Designing a nanobody against a clostridial mRNA interferase

The surface this nanobody covers on its target, an mRNA interferase from Clostridia, is made of strands edged by loops and a little helix. It offers a mixture of tyrosine rings, aliphatic side chains and charged groups.

The target sequence is: MYKKRPYKVRQGEIYYVDFPESRGSVQKGIRPVIIIQNNRLNRNSTTFVCALITSQIKRLDLHEHVLLPEMKGLPKRSMVMAEQQATVALEQLIDYRGRVDWEIFKKINSAVRICEKTKKEQY

The starting nanobody is: DVQLVESGGGLVQAGGSLGLSCAASGTISKIYTMGWYRQAPGKQREMVATSLSDGRLLYADSAKGRFTISRDNAKNTVYLQMNSLKPEDTAVYYCNYVDIPDLGVPRRYWGQGTQVTVSS

Predicted structure:
Amino acid sequence: MYKKRPYKVRQGEIYYVDFPESRGSVQKGIRPVIIIQNNRLNRNSTTFVCALITSQIKRLDLHEHVLLPEMKGLPKRSMVMAEQQATVALEQLIDYRGRVDWEIFKKINSAVRICEKTKKEQY
Amino acid sequence: DVQLVESGGGLVQAGGSLGLSCAASGTISKIYTMGWYRQAPGKQREMVATSLSDGRLLYADSAKGRFTISRDNAKNTVYLQMNSLKPEDTAVYYCNYVDIPDLGVPRRYWGQGTQVTVSS
């Protein structure tokens, strides 16, 4: 019996993910996401922090929204919503759609930090 | 449209083995995912194993080491070999197909299900 090669989920990868209906969930159905969890955690985890992607392009003035470049894995014009994060399990991954390049991921990373940033006087 | 034909279910004693088969036909997309889900009485349907379009294989923890999913792309057929079966594997097993179109949104299709019963 041979061992299967470990499945590797990497930061910046885009997947279609199945969000089953559950009480309190705001996402239903198969939706694209981008993995924002870093690769050290990805290597050691069966769950992955991600941000949702939408083709409903609204509020590009918000710093937490990042327009994605055209890519064959996402046929519609799409944007990342860094404020809409989820933790997904390996079994929720439906299909791999591609990986953004470093320049684009830097923008997504900055958008994520904006969502978490605060100052003492605003805390 | 996509039609799924499942086969291979039945009654088996604990420790035994079964092989499931599911063939997809109709308008088959260039890129698709196939897999197996199951639902026991009173429980929610759960993923057992999935073969992604790029060849990556996903297994639920309950299936690892005992079940093997495989896929024949020429026949648009997915298989599930189930070994070391336990009474808790008793469920209706559903073939699942998700088309990944070039344009539009993915669509999920289900088979009618096949009963697997594992007696002690």
């Amino acid at each position: 019996m041979y061992k299967k090669r470990p499945y590797k989920v990497r930061q910046g990868e885009i997947y279609y993910v199945d969000f089953p209906e559950s009480r309190g969930s705001v996402q239903k159905g198969i939706r694209p996401v981008i993995i924002i969890q870093n690769n050290r955690l990805n290597r050691n985890s069966t769950t992955f922090v991600c941000a949702l992607i939408t083709s409903q392009i609204k509020r590009l003035d918000l710093h937490e929204h990042v327009l994605l470049p055209e890519m064959k894995g996402l046929p519609k014009r799409s944007m990342v919503m860094a404020e809409q994060q989820a933790t997904v399990a390996l079994e929720q991954l439906i299909d791999y759609r591609g990986r953004v390049d470093w320049e684009i991921f830097k923008k997504i990373n900055s958008a994520v930090r904006i969502c978490e940033k605060t100052k003492k006087e605003q805390y | 449209d996509v039609q799924l034909v499942e086969s291979g279910g039945g009654l088996v004693q604990a420790g035994g083995s079964l092989g499931l088969s599911c063939a997809a036909s109709g308008t088959i997309s260039k890129i698709y995912t196939m897999g197996w889900y199951r639902q026991a009485p009173g429980k929610q349907r759960e993923m057992v194993a999935t073969s992604l379009s790029d060849g990556r294989l996903l297994y639920a923890d309950s299936a690892k080491g005992r079940f093997t999913i495989s896929r024949d792309n020429a026949k648009n057929t997915v298989y599930l070999q189930m070994n070391s079966l336990k009474p808790e594997d008793t469920a209706v097993y559903y073939c699942n197909y998700v088309d990944i179109p070039d344009l539009g949104v993915p669509r999920r299709y289900w088979g009618q299900g096949t009963q697997v019963t594992v007696s002690s």

Residues are numbered sequentially along each chain, not by an antibody scheme. Nothing here has been tested at the bench: the structures and all effects on binding are computed predictions.

What happens when the nanobody's arginine 108 is changed to serine? The variant is expected to be a weaker binder than the starting design. Arg108, in the CDR3 loop, forms a salt bridge with the target's Asp18, and serine is short and uncharged. Losing that pairing is a plausible cause, though the variant has no reliable pose to confirm it.

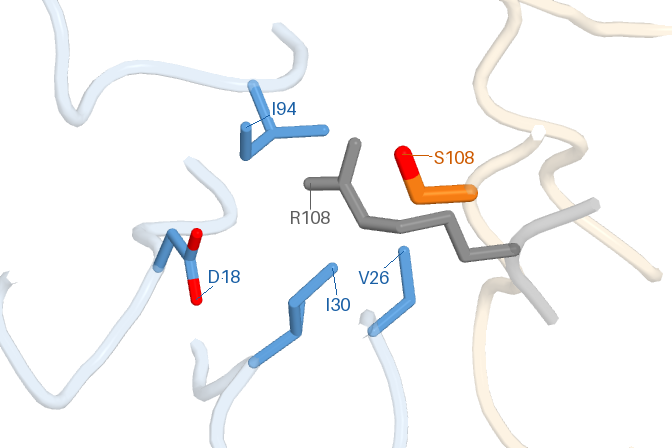
Arginine 108 to serine near the target's Asp18, Ile30 and Ile94, with the old side chain gray, the new one orange and target residues blue. Each close-up shows one of several predicted models, with close polar atoms joined by dashes; the text follows the consensus of the predictions, so the two can differ.

What about arginine 108 to leucine? Again the prediction is a weaker binder. Leucine offers more hydrocarbon than serine but nothing to pair with the target's Asp18, and its placement is uncertain.

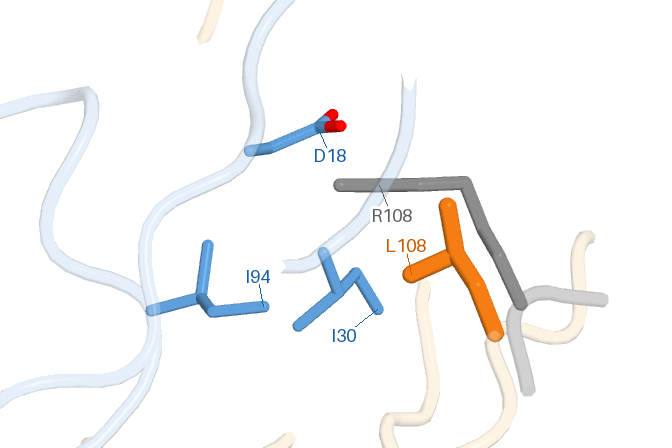
Arginine 108 to leucine, with the target's Asp18, Ile30 and Ile94.

How does leucine 57 to glutamine fare, over in CDR2? Expected binding is about the same, so the starting design stays. Leu57 rests against the target's Lys4, and where the polar glutamine sits is unclear. The leucine contact may contribute little, but without a dependable structure that is tentative.

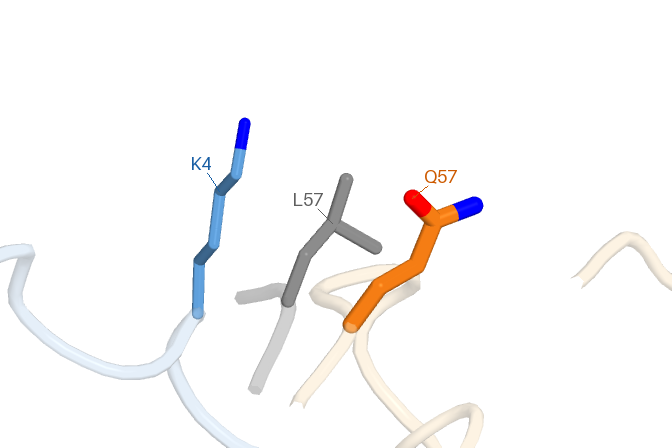
Leucine 57 to glutamine beside the target's Lys4.

What does arginine 108 to lysine do? This variant is expected to be a weaker binder, and its pose is unresolved. Lysine keeps the positive charge, so charge alone seems insufficient. Arginine reaches farther, and its flat guanidinium group can offer two hydrogen bonds to a carboxylate, which may suit the target's Asp18.

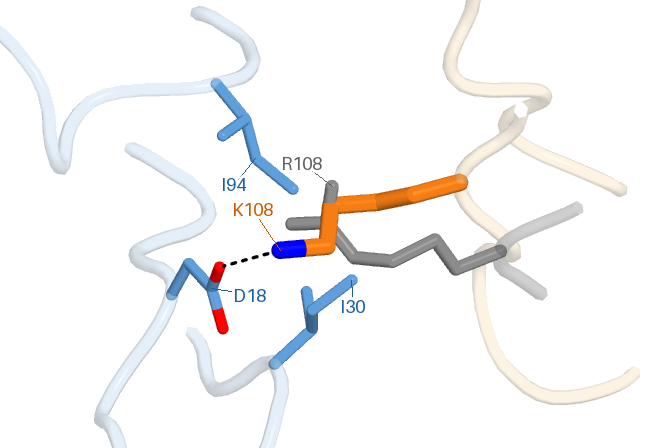
Arginine 108 to lysine, shown with the target's Asp18, Ile30 and Ile94.

Suppose serine 53 to glycine, aspartate 54 to glycine and isoleucine 100 to leucine come together? The result is predicted to be a weaker binder. In CDR2, Ser53 hydrogen-bonds to the target's Asp95 through both backbone and side chain, while Asp54 only grazes Asp95 and Tyr96. In CDR3, Ile100 lies against the target's Tyr16 and Asp95. The glycines remove the serine hydroxyl and may loosen the loop, but with three changes and no settled pose, none can be singled out.

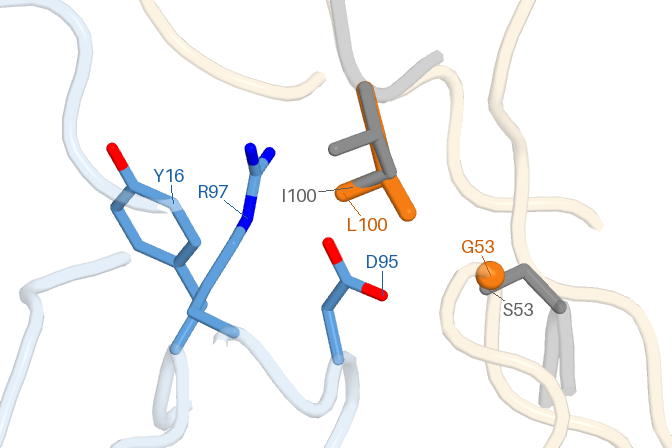
Isoleucine 100 to leucine and serine 53 to glycine, with the target's Tyr16, Asp95 and Arg97.

And serine 53 to alanine, aspartate 54 to alanine and tyrosine 59 to arginine? This trio is also expected to be a weaker binder, with no trustworthy structure. The hydroxyl facing the target's Asp95 is gone again, and a positive charge replaces the CDR2 ring that lay against the target's Lys4. Either could contribute.

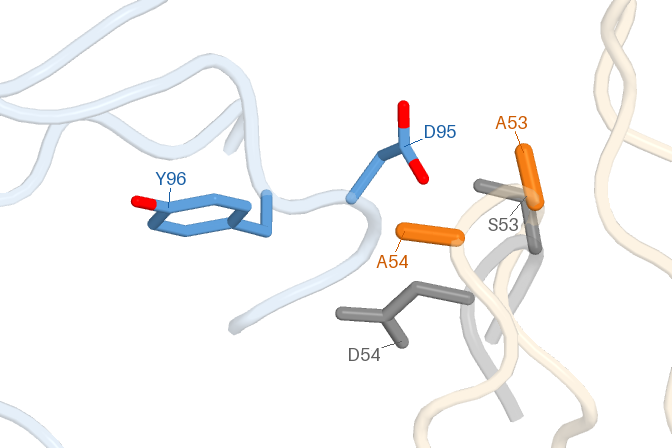
Serine 53 to alanine and aspartate 54 to alanine, near the target's Asp95 and Tyr96.

Where does arginine 108 to aspartate lead? It leads to a weaker predicted binder, so the starting design remains the best so far. The pose is uncertain, but a negative charge replacing the partner of the target's Asp18 could turn attraction into repulsion. Like serine, leucine and lysine, aspartate lacks arginine's combination of reach and positive charge.

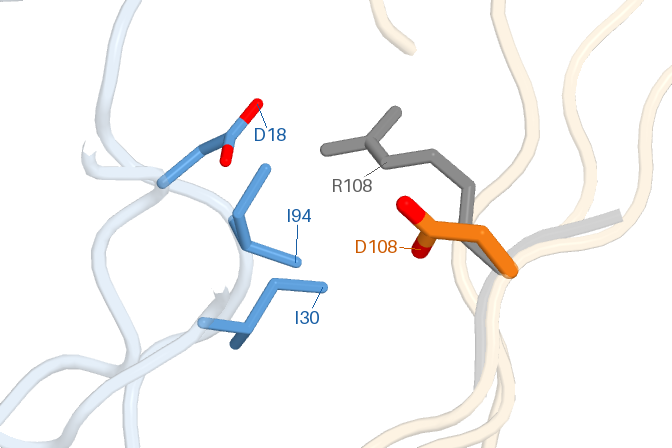
Arginine 108 to aspartate, laid onto the earlier design's pose, with the target's Asp18, Ile30 and Ile94.

What comes of isoleucine 100 to phenylalanine? The variant is expected to be a much stronger binder and becomes the best design so far. Isoleucine touches the target's Tyr16 and Asp95, and phenylalanine keeps both while adding Ile94. A broad, flat ring probably covers this patch of aromatic and aliphatic surface more fully than a small branched side chain.

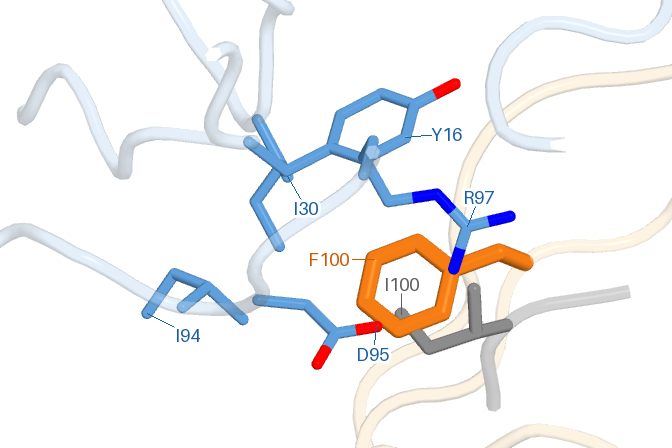
Isoleucine 100 to phenylalanine among the target's Tyr16, Ile30, Ile94, Asp95 and Arg97.

With Phe100 in place, what about isoleucine 31 to glutamate, leucine 58 to isoleucine and leucine 103 to aspartate? A stronger binder is predicted, and all three are carried forward. In CDR1, Ile31 only skims the target's Asp95 and Arg97, whereas Glu31 forms a salt bridge with Arg97. Position 58, in CDR2, shifts from the target's Tyr7 and Leu93 to Leu90 and Leu93. Position 103, in CDR3, hardly meets the target's Lys76 either way. The nanobody's Phe100 now also leans on Arg97. The salt bridge is an appealing explanation, but no variant isolates it.

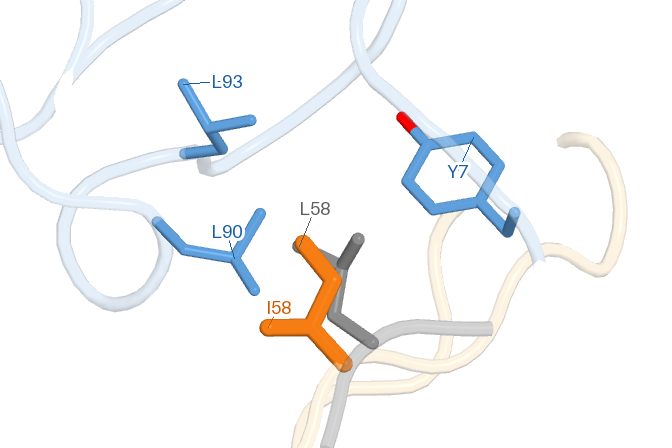
Leucine 58 to isoleucine, with the target's Tyr7, Leu90 and Leu93.

What if this design has phenylalanine 100 changed back to isoleucine? It is expected to be a weaker binder. Position 100 keeps the target's Tyr16, Asp95 and Arg97 but loses Ile94. Elsewhere the nanobody's Arg56 gains contact with Tyr15, but Glu31 loses its salt bridge, and Thr33 and Leu52 lose a hydrogen bond and a packing contact, respectively, with Asp95. The ring may help hold its neighbors in place.

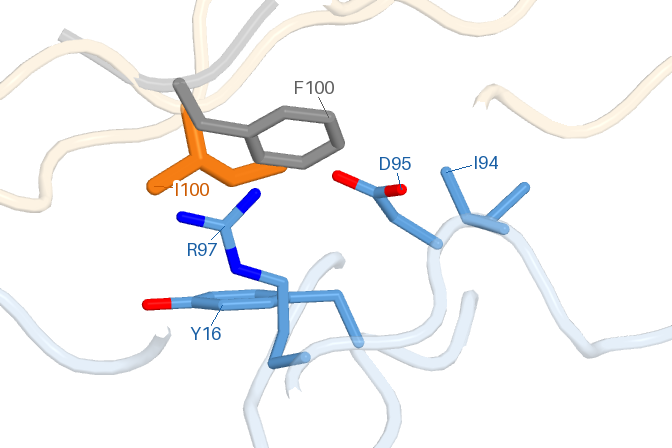
Phenylalanine 100 to isoleucine, with the target's Tyr16, Ile94, Asp95 and Arg97.

How about phenylalanine 100 to tyrosine? Predicted binding is essentially unchanged, and Phe100 stays. Tyrosine still meets the target's Tyr16, Asp95 and Arg97, although it loses Ile94, and the nanobody's Thr33 loses its hydrogen bond to Asp95. This suggests that an aromatic ring matters more here than the particular contact with Ile94.

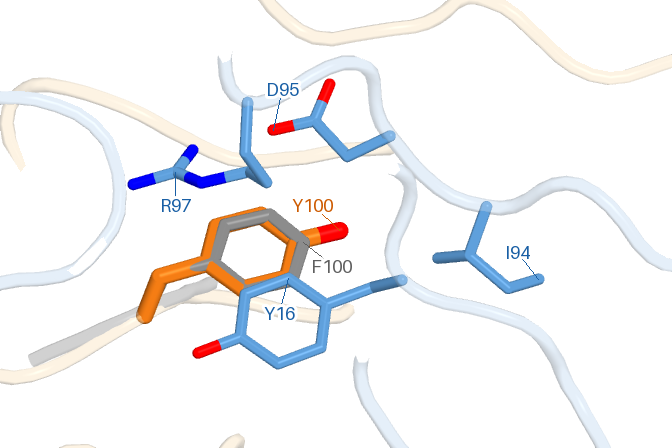
Phenylalanine 100 to tyrosine amid the target's Tyr16, Ile94, Asp95 and Arg97.

What is the effect of valine 98 to isoleucine, in CDR3? The variant is expected to be a weaker binder. Both side chains sit against the target's Ile30 and Ile94, so the extra carbon finds no new partner. Meanwhile the nanobody's Phe100 loses contact with Arg97, and Thr33 its hydrogen bond to Asp95. The added bulk may nudge an already snug fit.

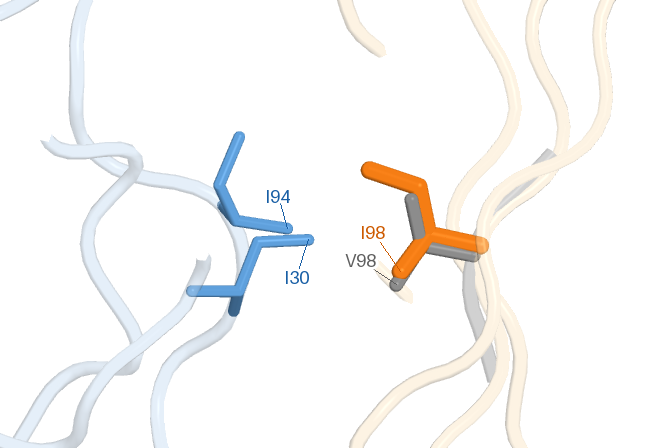
Valine 98 to isoleucine against the target's Ile30 and Ile94.

Next, what of proline 106 to isoleucine, in the same loop? The variant is expected to be neither a stronger nor a weaker binder, and proline is kept. Both residues cover the target's Tyr16 and Ile30, so nonpolar surface may count for more here than proline's rigidity. The nanobody's Glu31 moves close to the like-charged Asp95 and Thr33 loses its bond to that residue, at no evident net cost.

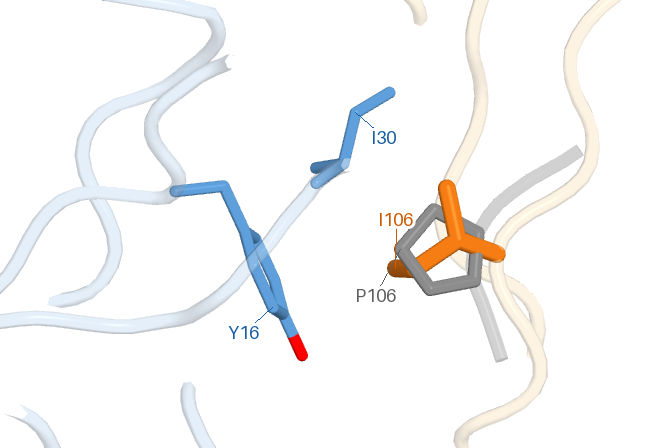
Proline 106 to isoleucine beside the target's Tyr16 and Ile30.

What follows from aspartate 54 to phenylalanine? A weaker binder is the expected result. Where aspartate only brushes the target, the ring settles against Tyr96. But the nanobody's Thr33, in CDR1, gives up its packing on Ile94 and its hydrogen bonds to the Ile94 backbone and Asp95, gaining only packing against Asp95. The new ring contact seems to come at the expense of a more central one.

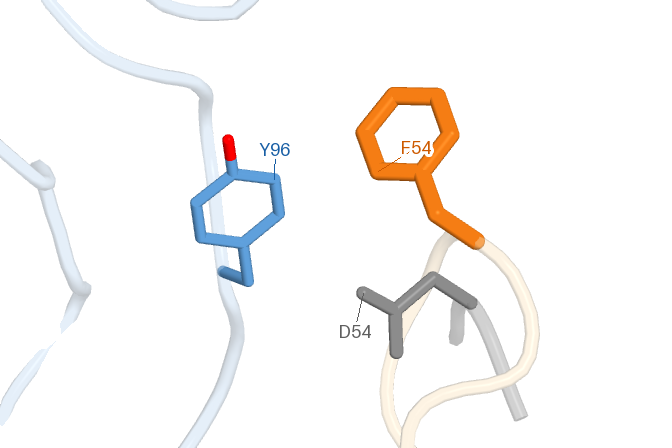
Aspartate 54 to phenylalanine next to the target's Tyr96.

And how does leucine 52 to methionine fare, in CDR2? This variant is expected to be a stronger binder and becomes the best design so far. Leucine touches just the target's Asp95, while methionine reaches Tyr15, Leu93, Ile94, Asp95 and Tyr96. The nanobody's Ile58 gives up Leu93. A longer, flexible, unbranched side chain probably fits among these residues better than forked leucine.

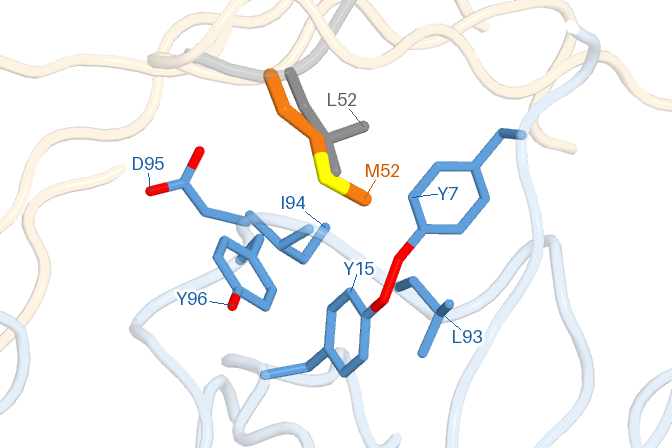
Leucine 52 to methionine among the target's Tyr7, Tyr15, Leu93, Ile94, Asp95 and Tyr96.

That variant is the best design overall, carrying Glu31, Met52, Ile58, Phe100 and Asp103. It is expected to be a far stronger binder than the start, and its interface is modelled with confidence.

Its sequence is: DVQLVESGGGLVQAGGSLGLSCAASGTISKEYTMGWYRQAPGKQREMVATSMSDGRLIYADSAKGRFTISRDNAKNTVYLQMNSLKPEDTAVYYCNYVDFPDDGVPRRYWGQGTQVTVSS

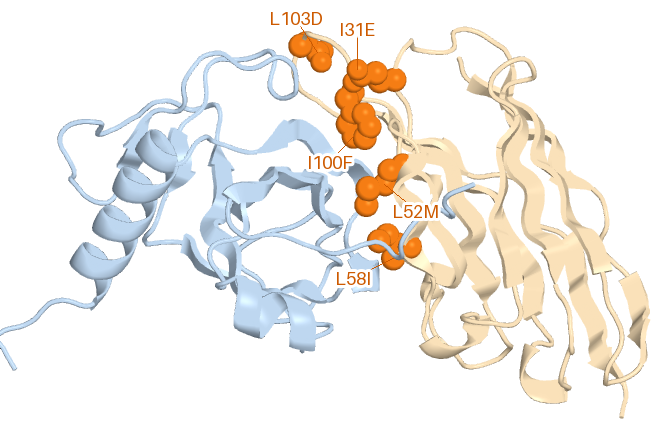
The whole final complex, with the target pale blue, the nanobody pale orange and side chains that differ from the start as orange spheres.

So what does this target want? The predictions favor close coverage of its stretch from Leu93 to Arg97 and the nearby Tyr15 and Tyr16. On the nanobody, that means an aromatic ring at 100, methionine at 52, compact valine at 98 and a nonpolar residue at 106. Arginine is preferred at 108, opposite the target's Asp18.

The modelled interface also uses the nanobody's Thr33 and Ser53 for hydrogen bonds to the target's Ile94 backbone and Asp95, Glu31 to pair with Arg97, Arg56 to engage Tyr7 and Glu13, and Ile58 to cover Tyr7 and Leu90, though none of these is tested alone. The predictions argue against replacing Arg108, even with lysine, returning to isoleucine at 100, enlarging Val98, or adding a ring at 54 that disturbs Thr33. With less certainty, they also discourage trimming Ser53 and Asp54 together.